The target is a bacterial RNA-binding protein.

Target sequence: MRVSEFGFVRTPLRRELVDLILRGEKTAGAALLVDYESEGEELPPVGERSVLLDYHDEPVGVIETTEVQVVRAADVDEQFARDEGEGFESVADWRVAHERFFGLSTETYREFTGDPNWRFDDDSMVVCERFKLVRTL

Starting antibody Fv, numbered sequentially along each chain: VH: EVQLQQSGAELVRAGSSVKMSCKASGYTFTEYLMNWVKQRPGQGLEWIGYIDPESGDTKYNEKFKGKTTLTVDKSSSTAYMQLRSLTSEDSAVYFCAREYYTPKIVYLDYWGQGTTLTVSS VL: DIQMTQTTSSLSASLGDRVTISCRASQDIGNYVNWYQQKPDGTVSLLIYYANNLHSGVPSRFSGSGSGTDYSLTISNLEQEDIATYFCQQYYRDPFTFGGGTKLEIK

Predicted complex (target, then binder):
């Protein structure tokens, strides 16, 4: 089973995101397509189950992918933003959070792409995943 | 208790460089971003940038890009800021500040006491 | 960059007064605003986050309000220790930007 990571290990962000998934409030998540490309990973197929890791990198649940779409950042819709369960009431809320989150890795993305001016922007390709909690561990 | 202890006041010549420190205690250093903020006399606060102490990744306010280098030493829980090519415009108090970061809530909850930099001609 | 404007740079009030400090953003910032207090000795503390939430340990006489482009910090029943400079700060978009500050004095 693949590991599914939300936020960064041993951070308040990881703790909050994992808690939201375990409560059934978070049923969607976003990553950059470049993350999959940089690691040589394939997108999760619908029906794939993955292990959810907690604040300490310990297994706490199993989730199942129910939908995967790759869209421009500018095309993320309000329903997806709300389904992230992170308190986003609009795409604008989603955008504020994700500009900051993806912006943390800007130098890594510049190194991988060879573009010294790379930044997360409207044309960035976002992997929008929907999932459900199958069980807690 | 969370504390950010900054290095002492600096008096340096224009054209030189300076490196100041911010030692964190009372929490796990790598769990929070470290921000730096400039305050000139009679002026407001200016955000310089942050560093992720876990990865070493940085983001700079464009205004300070090329002027500033942020680094960390994880083993001593210390963040550093280097300023280069100093001018009188760099005379200010510089703060380090810890960032609490979640999806909608981002704030600077603990601040160092500030390091005063005076650049002389 | 999003400009944060505090038009009142200095304010005098009496002990026990209600004081309101205003902050205007150059665009709608969706309540992504924090308030900080800087004491005369230079010490900076977080007061209010996300427009109207009181940070842990902050007295209930402090409150935040506003929406869109216009935000306010209110101090009810002003006390001597409230002598400080108050800064609003937006985190809607990088770079973080601060208001110019409002210095509060007791007359």
């Amino acid at each position: 089973m693949r590991v599914s990571e939300f936020g960064f290990v041993r951070t308040p962000l990881r703790r909050e995101l994992v808690d939201l998934i375990l409560r059934g409030e978070k049923t969607a998540g976003a990553a950059l397509l470049v993350d999959y490309e940089s690691e040589g990973e394939e997108l999760p197929p619908v029906g794939e189950r993955s292990v959810l890791l907690d604040y300490h990198d310990e297994p706490v649940g199993v989730i199942e992918t129910t939908e995967v779409q790759v869209v421009r950042a500018a095309d993320v819709d309000e329903q997806f933003a709300r389904d992230e369960g992170e308190g986003f009431e609009s795409v604008a809320d989603w955008r504020v959070a994700h500009e900051r989150f993806f912006g943390l890795s800007t130098e890594t993305y510049r190194e991988f792409t060879g573009d010294p001016n790379w930044r997360f922007d409207d044309d960035s390709m976002v992997v929008c995943e929907r999932f459900k909690l199958v069980r807690t561990l | 208790e969370v504390q950010l202890q900054q290095s002492g006041a600096e008096l340096v010549r224009a054209g030189s460089s300076v490196k100041m420190s911010c030692k964190a205690s009372g929490y796990t250093f790598t769990e929070y971003l470290m921000n730096w903020v400039k305050q000139r006399p009679g002026q407001g606060l200016e955000w310089i940038g942050y560093i992720d102490p876990e990865s070493g990744d940085t983001k700079y306010n464009e205004k300070f890009k090329g002027k500033t280098t942020l680094t960390v030493d994880k083993s001593s829980s210390t963040a550093y800021m280097q300023l280069r090519s100093l001018t009188s415009e760099d005379s200010a108090v510089y703060f380090c500040a810890r960032e609490y970061y979640t999806p909608k809530i981002v704030y600077l909850d603990y601040w160092g006491q500030g390091t005063t930099l005076t650049v002389s001609s | 960059d999003i400009q944060m404007t505090q038009t009142t740079s200095s304010l005098s009030a009496s002990l026990g007064d209600r004081v309101t400090i205003s902050c205007r953003a150059s665009q709608d910032i969706g309540n992504y605003v924090n308030w900080y207090q800087q004491k005369p000795d230079g010490t900076v503390s977080l007061l209010i986050y996300y427009a109207n939430n009181l940070h842990s340990g902050v007295p209930s006489r402090f409150s935040g309000s506003g929406s869109g482009t216009d935000y306010s910090l209110t101090i009810s029943n002003l006390e001597q220790e409230d002598i400080a400079t108050y800064f609003c700060q937006q985190y809607y978009r990088d770079p973080f930007t601060f208001g110019g500050g409002t210095k509060l004095e007791i007359k």

All structures and binding effects here were computed, not measured, and may be mistaken.

## Candidate 1

With heavy Lys104→Ile / light Arg93→Tyr applied to the starting design, predicted binding went down. In CDR-H3, the lysine had formed a salt bridge with target Asp93 and a hydrogen bond to the backbone of target Gly87. Isoleucine still lay against target Gly87 and Phe88 but made neither polar contact. In CDR-L3, the arginine had only grazed target Glu99, and tyrosine found no lasting partner. Because the mutations came together, neither could be blamed alone.

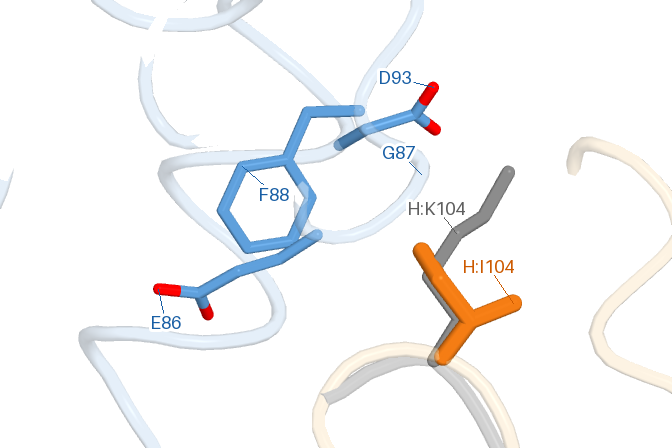
Heavy Lys104→Ile, with the old side chain in gray, the new one in orange, and target Glu86, Gly87, Phe88 and Asp93 in blue. Only one of the repeated predictions is pictured each time, with dashes for its possible hydrogen bonds; the text counts only contacts that most of the models share.

## Candidate 2

Under heavy Leu33→Thr / light Phe96→Lys, the modelled interface became neither clearly stronger nor weaker, so the starting design stayed. The smaller threonine in CDR-H1 hardly reached target Leu104, where leucine had packed. In CDR-L3, lysine gave up the phenylalanine's contact with target Arg100, and the salt bridge from light Asp94 to that arginine disappeared. The contacts did not explain why these losses were tolerated.

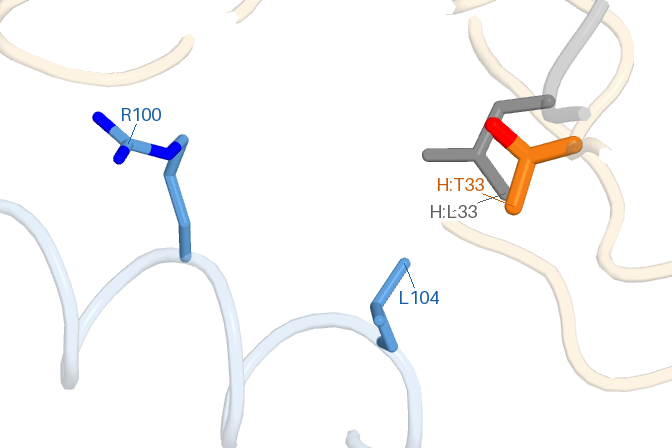
Heavy Leu33→Thr beside target Arg100 and Leu104.

## Candidate 3

The heavy Val106→Ile mutant had diminished predicted binding. This CDR-H3 position rested against target Arg100 with either side chain. Elsewhere, heavy Tyr101 lost contact with target Leu104, while heavy Lys65 gained a salt bridge to target Glu107. The extra carbon may have nudged neighbouring side chains, a risk even with conservative mutations.

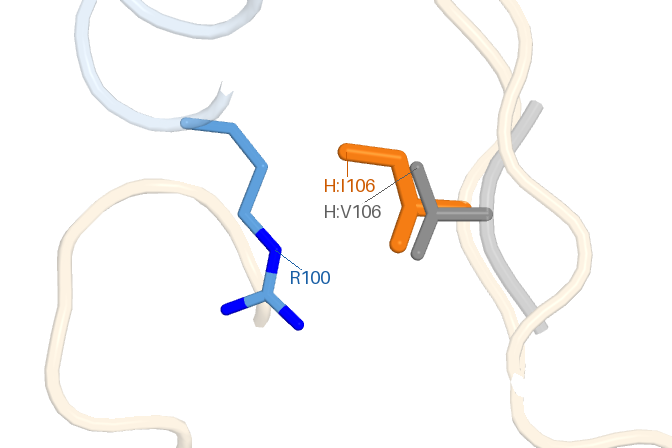
Heavy Val106→Ile beside target Arg100.

## Candidate 4

The light Tyr91→Ser variant was predicted to bind less strongly than the starting design. Both residues at this CDR-L3 position merely brushed target Val96. The losses appeared in CDR-H3, where heavy Tyr100, Tyr101 and Lys104 stopped packing against target Pro12, Leu104 and Gly87, respectively. This suggested that the light-chain ring helped hold the heavy-chain loop in place.

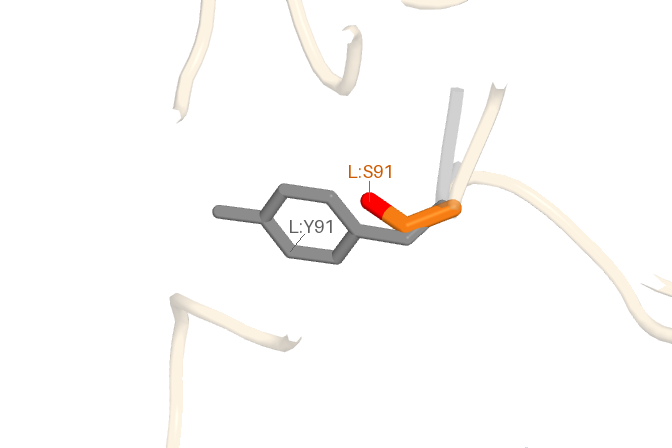
Light Tyr91→Ser, with no target residue near enough to be drawn.

## Candidate 5

Following heavy Lys104→Thr, the antibody was expected to bind about as tightly as the starting design, which remained the best design so far. Threonine kept the packing against target Gly87 and Phe88 but lost the backbone hydrogen bond and the salt bridge to target Asp93. Meanwhile, light Tyr32 settled against that aspartate, and heavy Lys65 no longer sat near the like-charged target Arg110. Either these shifts compensated, or the polar contacts of heavy Lys104 had contributed little.

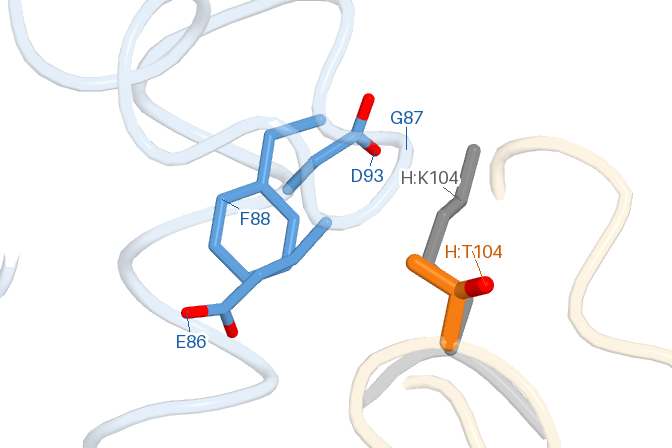
Heavy Lys104→Thr with target Glu86, Gly87, Phe88 and Asp93.

## Candidate 6

When light Phe96→Tyr was applied, computed binding went down. Phenylalanine had packed against target Arg100, whereas tyrosine only skimmed it, and light Asp94 lost its salt bridge to the same arginine. That bridge had also vanished in candidate 2 without a net penalty, so its loss was an incomplete explanation. The added hydroxyl may have been hard to accommodate on a rigid ring.

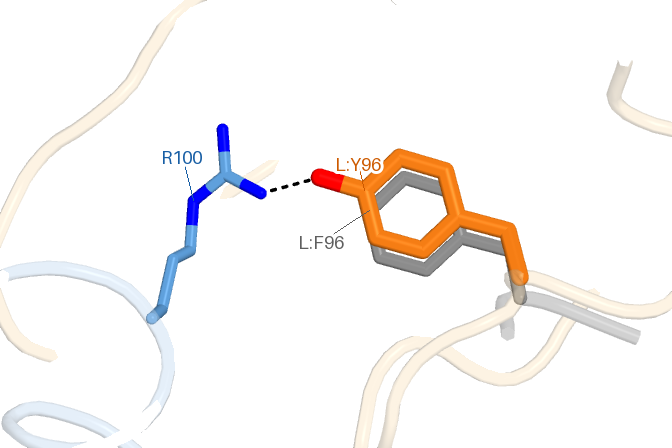
Light Phe96→Tyr beside target Arg100.

## Candidate 7

Under light Tyr32→His, the predicted interface became much weaker. Locally, little seemed amiss: histidine in CDR-L1 kept the hydrogen bond to target Asp93 and the contact with Val96, and added packing against target Ala92 and Asp93. Farther away, heavy Tyr100 and Tyr101 lost their contacts with target Pro12 and Leu104, and heavy Glu31 shifted from target Arg10 toward Pro12, Arg15 and Tyr55. The smaller ring may have changed how the whole antibody sat, at a cost the new contacts did not repay.

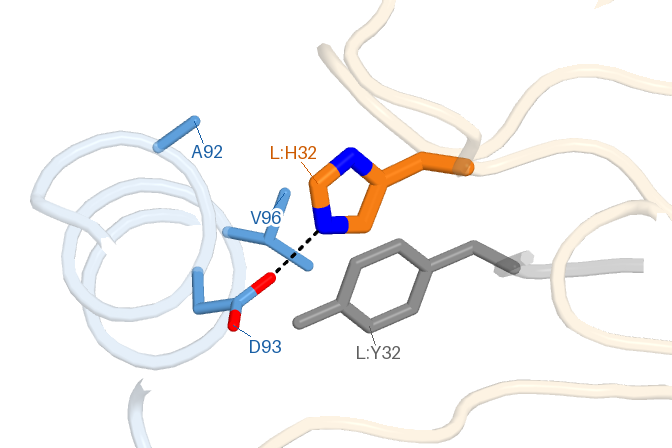
Light Tyr32→His with target Ala92, Asp93 and Val96.

## Candidate 8

In the light Tyr91→Gly mutant, predicted binding was greatly diminished. The tyrosine had scarcely met target Val96, yet with glycine the antibody could not be placed reliably on the target, leaving no new contacts to interpret. Together with the serine result, this pointed to a structural role for the ring, since the penalty grew as the side chain shrank.

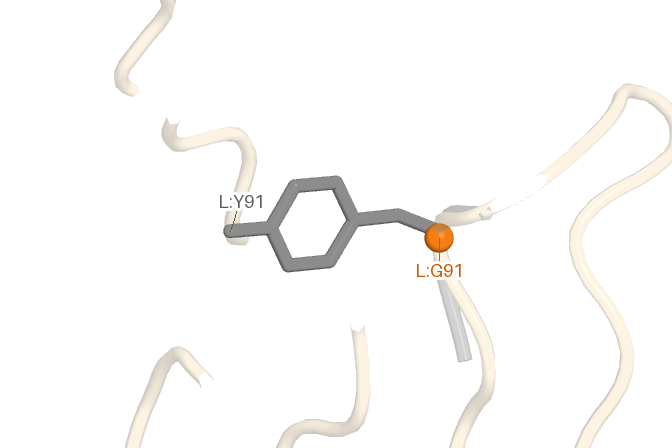
Light Tyr91→Gly, with no target residue close enough to show.

## Candidate 9

The light Tyr92→Phe variant was predicted to bind about as strongly as the starting design and was not carried forward. Either ring at this CDR-L3 position lay against target Val96. Packing against a valine needs only a nonpolar surface, so the hydroxyl appeared dispensable.

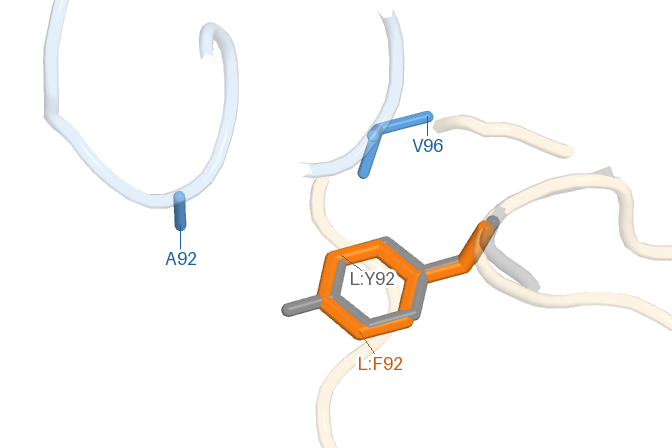
Light Tyr92→Phe with target Ala92 and Val96.

## Candidate 10

Following heavy Leu33→Gln / heavy Tyr101→Phe, the antibody was expected to bind more tightly, and this became the best design so far. Glutamine preserved the packing against target Leu104. The new heavy Phe101 kept contact with target Leu13, Arg100 and Phe101 and reached target Phe8, while giving up target Leu104 and the hydrogen bond to the backbone of target Phe101.

Around target Arg100, heavy Asn35 gained a hydrogen bond and heavy Tyr50 bonded to the backbone, although heavy Val106 lost contact. A ring without a hydroxyl plausibly suited this largely hydrophobic patch, and glutamine may have favored the polar network nearby, but neither mutation was tested alone.

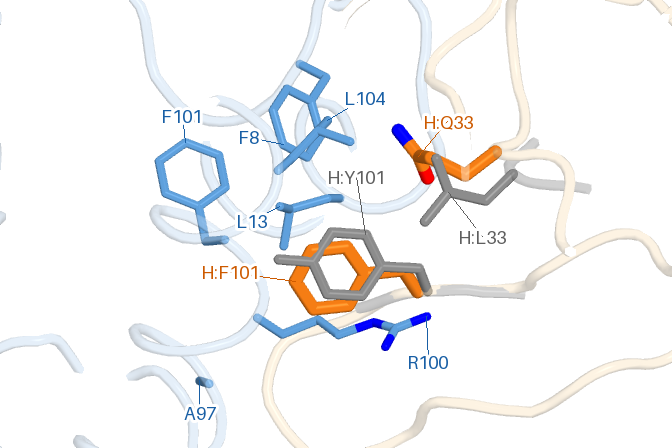
Heavy Leu33→Gln / heavy Tyr101→Phe among target Phe8, Leu13, Ala97, Arg100, Phe101 and Leu104.

## Candidate 11

With heavy Phe101→Tyr / heavy Thr102→Pro applied to candidate 10, predicted binding fell sharply, and both were discarded. The restored tyrosine hydrogen-bonded to the backbone of target Ala97 and Phe101 but no longer packed against target Phe8 or Phe101. Proline lost the threonine's contact with target Pro12, and heavy Asn35 lost its bond to target Arg100. Proline restricts the backbone and may have distorted CDR-H3, though its effect could not be separated from the reversion.

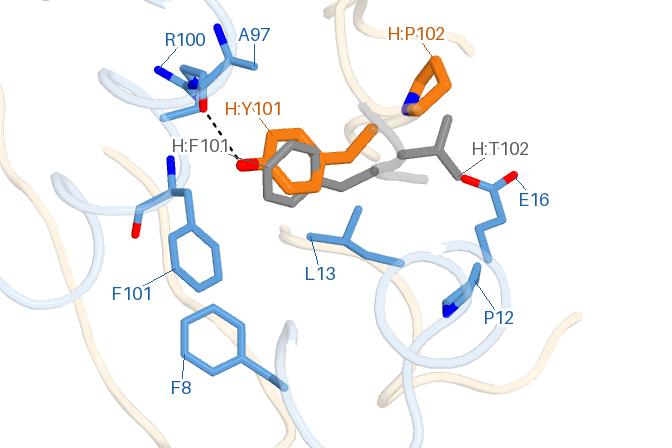
Heavy Phe101→Tyr / heavy Thr102→Pro among target Phe8, Pro12, Leu13, Glu16, Ala97, Arg100 and Phe101.

## Candidate 12

Under light Phe96→Leu, the modelled interface became stronger than that of candidate 10, and the mutation was kept. Leucine packed against target Arg100 as phenylalanine had. Heavy Val106 regained its contact with that arginine, and heavy Thr58 formed a backbone-to-backbone hydrogen bond with target Leu104. A smaller nonpolar side chain may have let the surfaces settle closer while preserving the packing that lysine and tyrosine had lost.

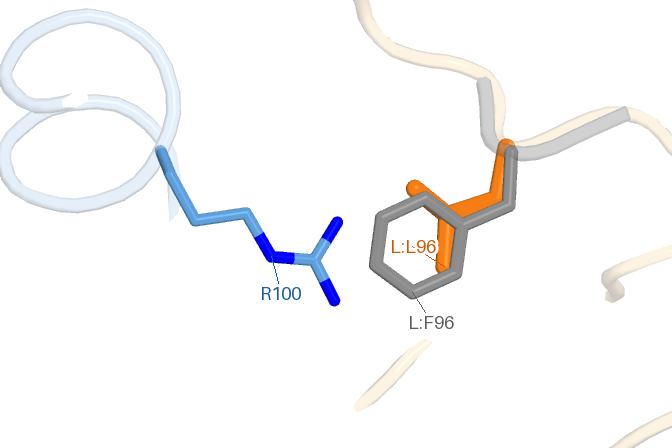
Light Phe96→Leu beside target Arg100.

## Candidate 13

The heavy Thr102→Val mutant showed enhanced predicted binding and replaced candidate 12 as the best design so far. Valine kept the contact with target Pro12 and added one with target Glu16 on the same helix. It has nearly the shape of threonine, with a methyl in place of the hydroxyl, which probably better matched the proline ring and the nonpolar stem of the glutamate.

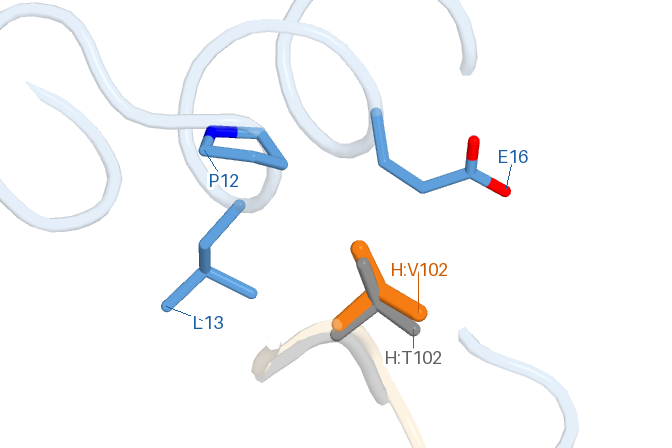
Heavy Thr102→Val with target Pro12, Leu13 and Glu16.

## Candidate 14

The heavy Tyr100→Gly variant was predicted to bind far less strongly than candidate 13. The CDR-H3 tyrosine had rested on target Pro12, whereas glycine made no stable contact. Heavy Tyr32 also left that proline, and heavy Gln33 left target Phe8. Heavy Glu31 and Phe101 moved onto target Pro12 and heavy Glu54 paired with target Arg10, but these gains did not suffice. Glycine probably both removed a packing surface and loosened the loop.

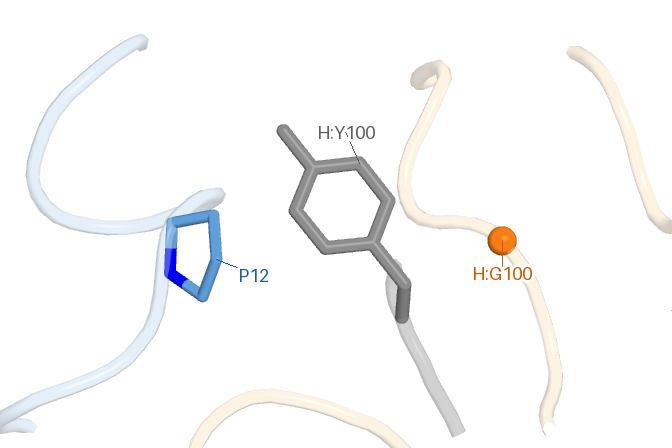
Heavy Tyr100→Gly beside target Pro12.

## What the predictions favor

Candidate 13 was the best overall, with far better predicted binding than the start and a confidently modelled interface. It carried heavy Leu33→Gln / heavy Tyr101→Phe / heavy Thr102→Val / light Phe96→Leu.

Final sequence: VH: EVQLQQSGAELVRAGSSVKMSCKASGYTFTEYQMNWVKQRPGQGLEWIGYIDPESGDTKYNEKFKGKTTLTVDKSSSTAYMQLRSLTSEDSAVYFCAREYFVPKIVYLDYWGQGTTLTVSS VL: DIQMTQTTSSLSASLGDRVTISCRASQDIGNYVNWYQQKPDGTVSLLIYYANNLHSGVPSRFSGSGSGTDYSLTISNLEQEDIATYFCQQYYRDPLTFGGGTKLEIK

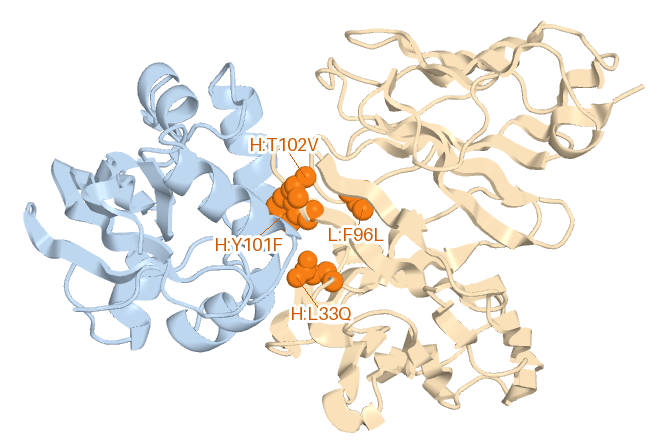
The final complex, with the target in pale blue, the antibody in pale orange and the mutated side chains as orange spheres.

The predictions favored surrounding target Arg100 with mixed chemistry: acids at heavy 99 and light 94, hydrogen bonds from heavy Asn35 and Tyr50, and nonpolar packing from heavy Val106 and light Leu96. Against target Phe8, Leu13, Phe101 and Leu104, they favored phenylalanine at heavy 101 together with glutamine at heavy 33. Target Pro12 was best served by a ring at heavy 100 and a small hydrophobic side chain at heavy 102. Heavy Asp57 and Thr58 extended the final interface with hydrogen bonds along target residues 104 to 108.

The predictions also favored keeping light Tyr32 and Tyr91, even though the latter hardly met the target, while tolerating threonine at heavy 104 and phenylalanine at light 92. They argued against adding bulk beside target Arg100, as with heavy Ile106 or light Tyr96, against stripping the rings from heavy 100 or light 91, and, less certainly, against proline at heavy 102.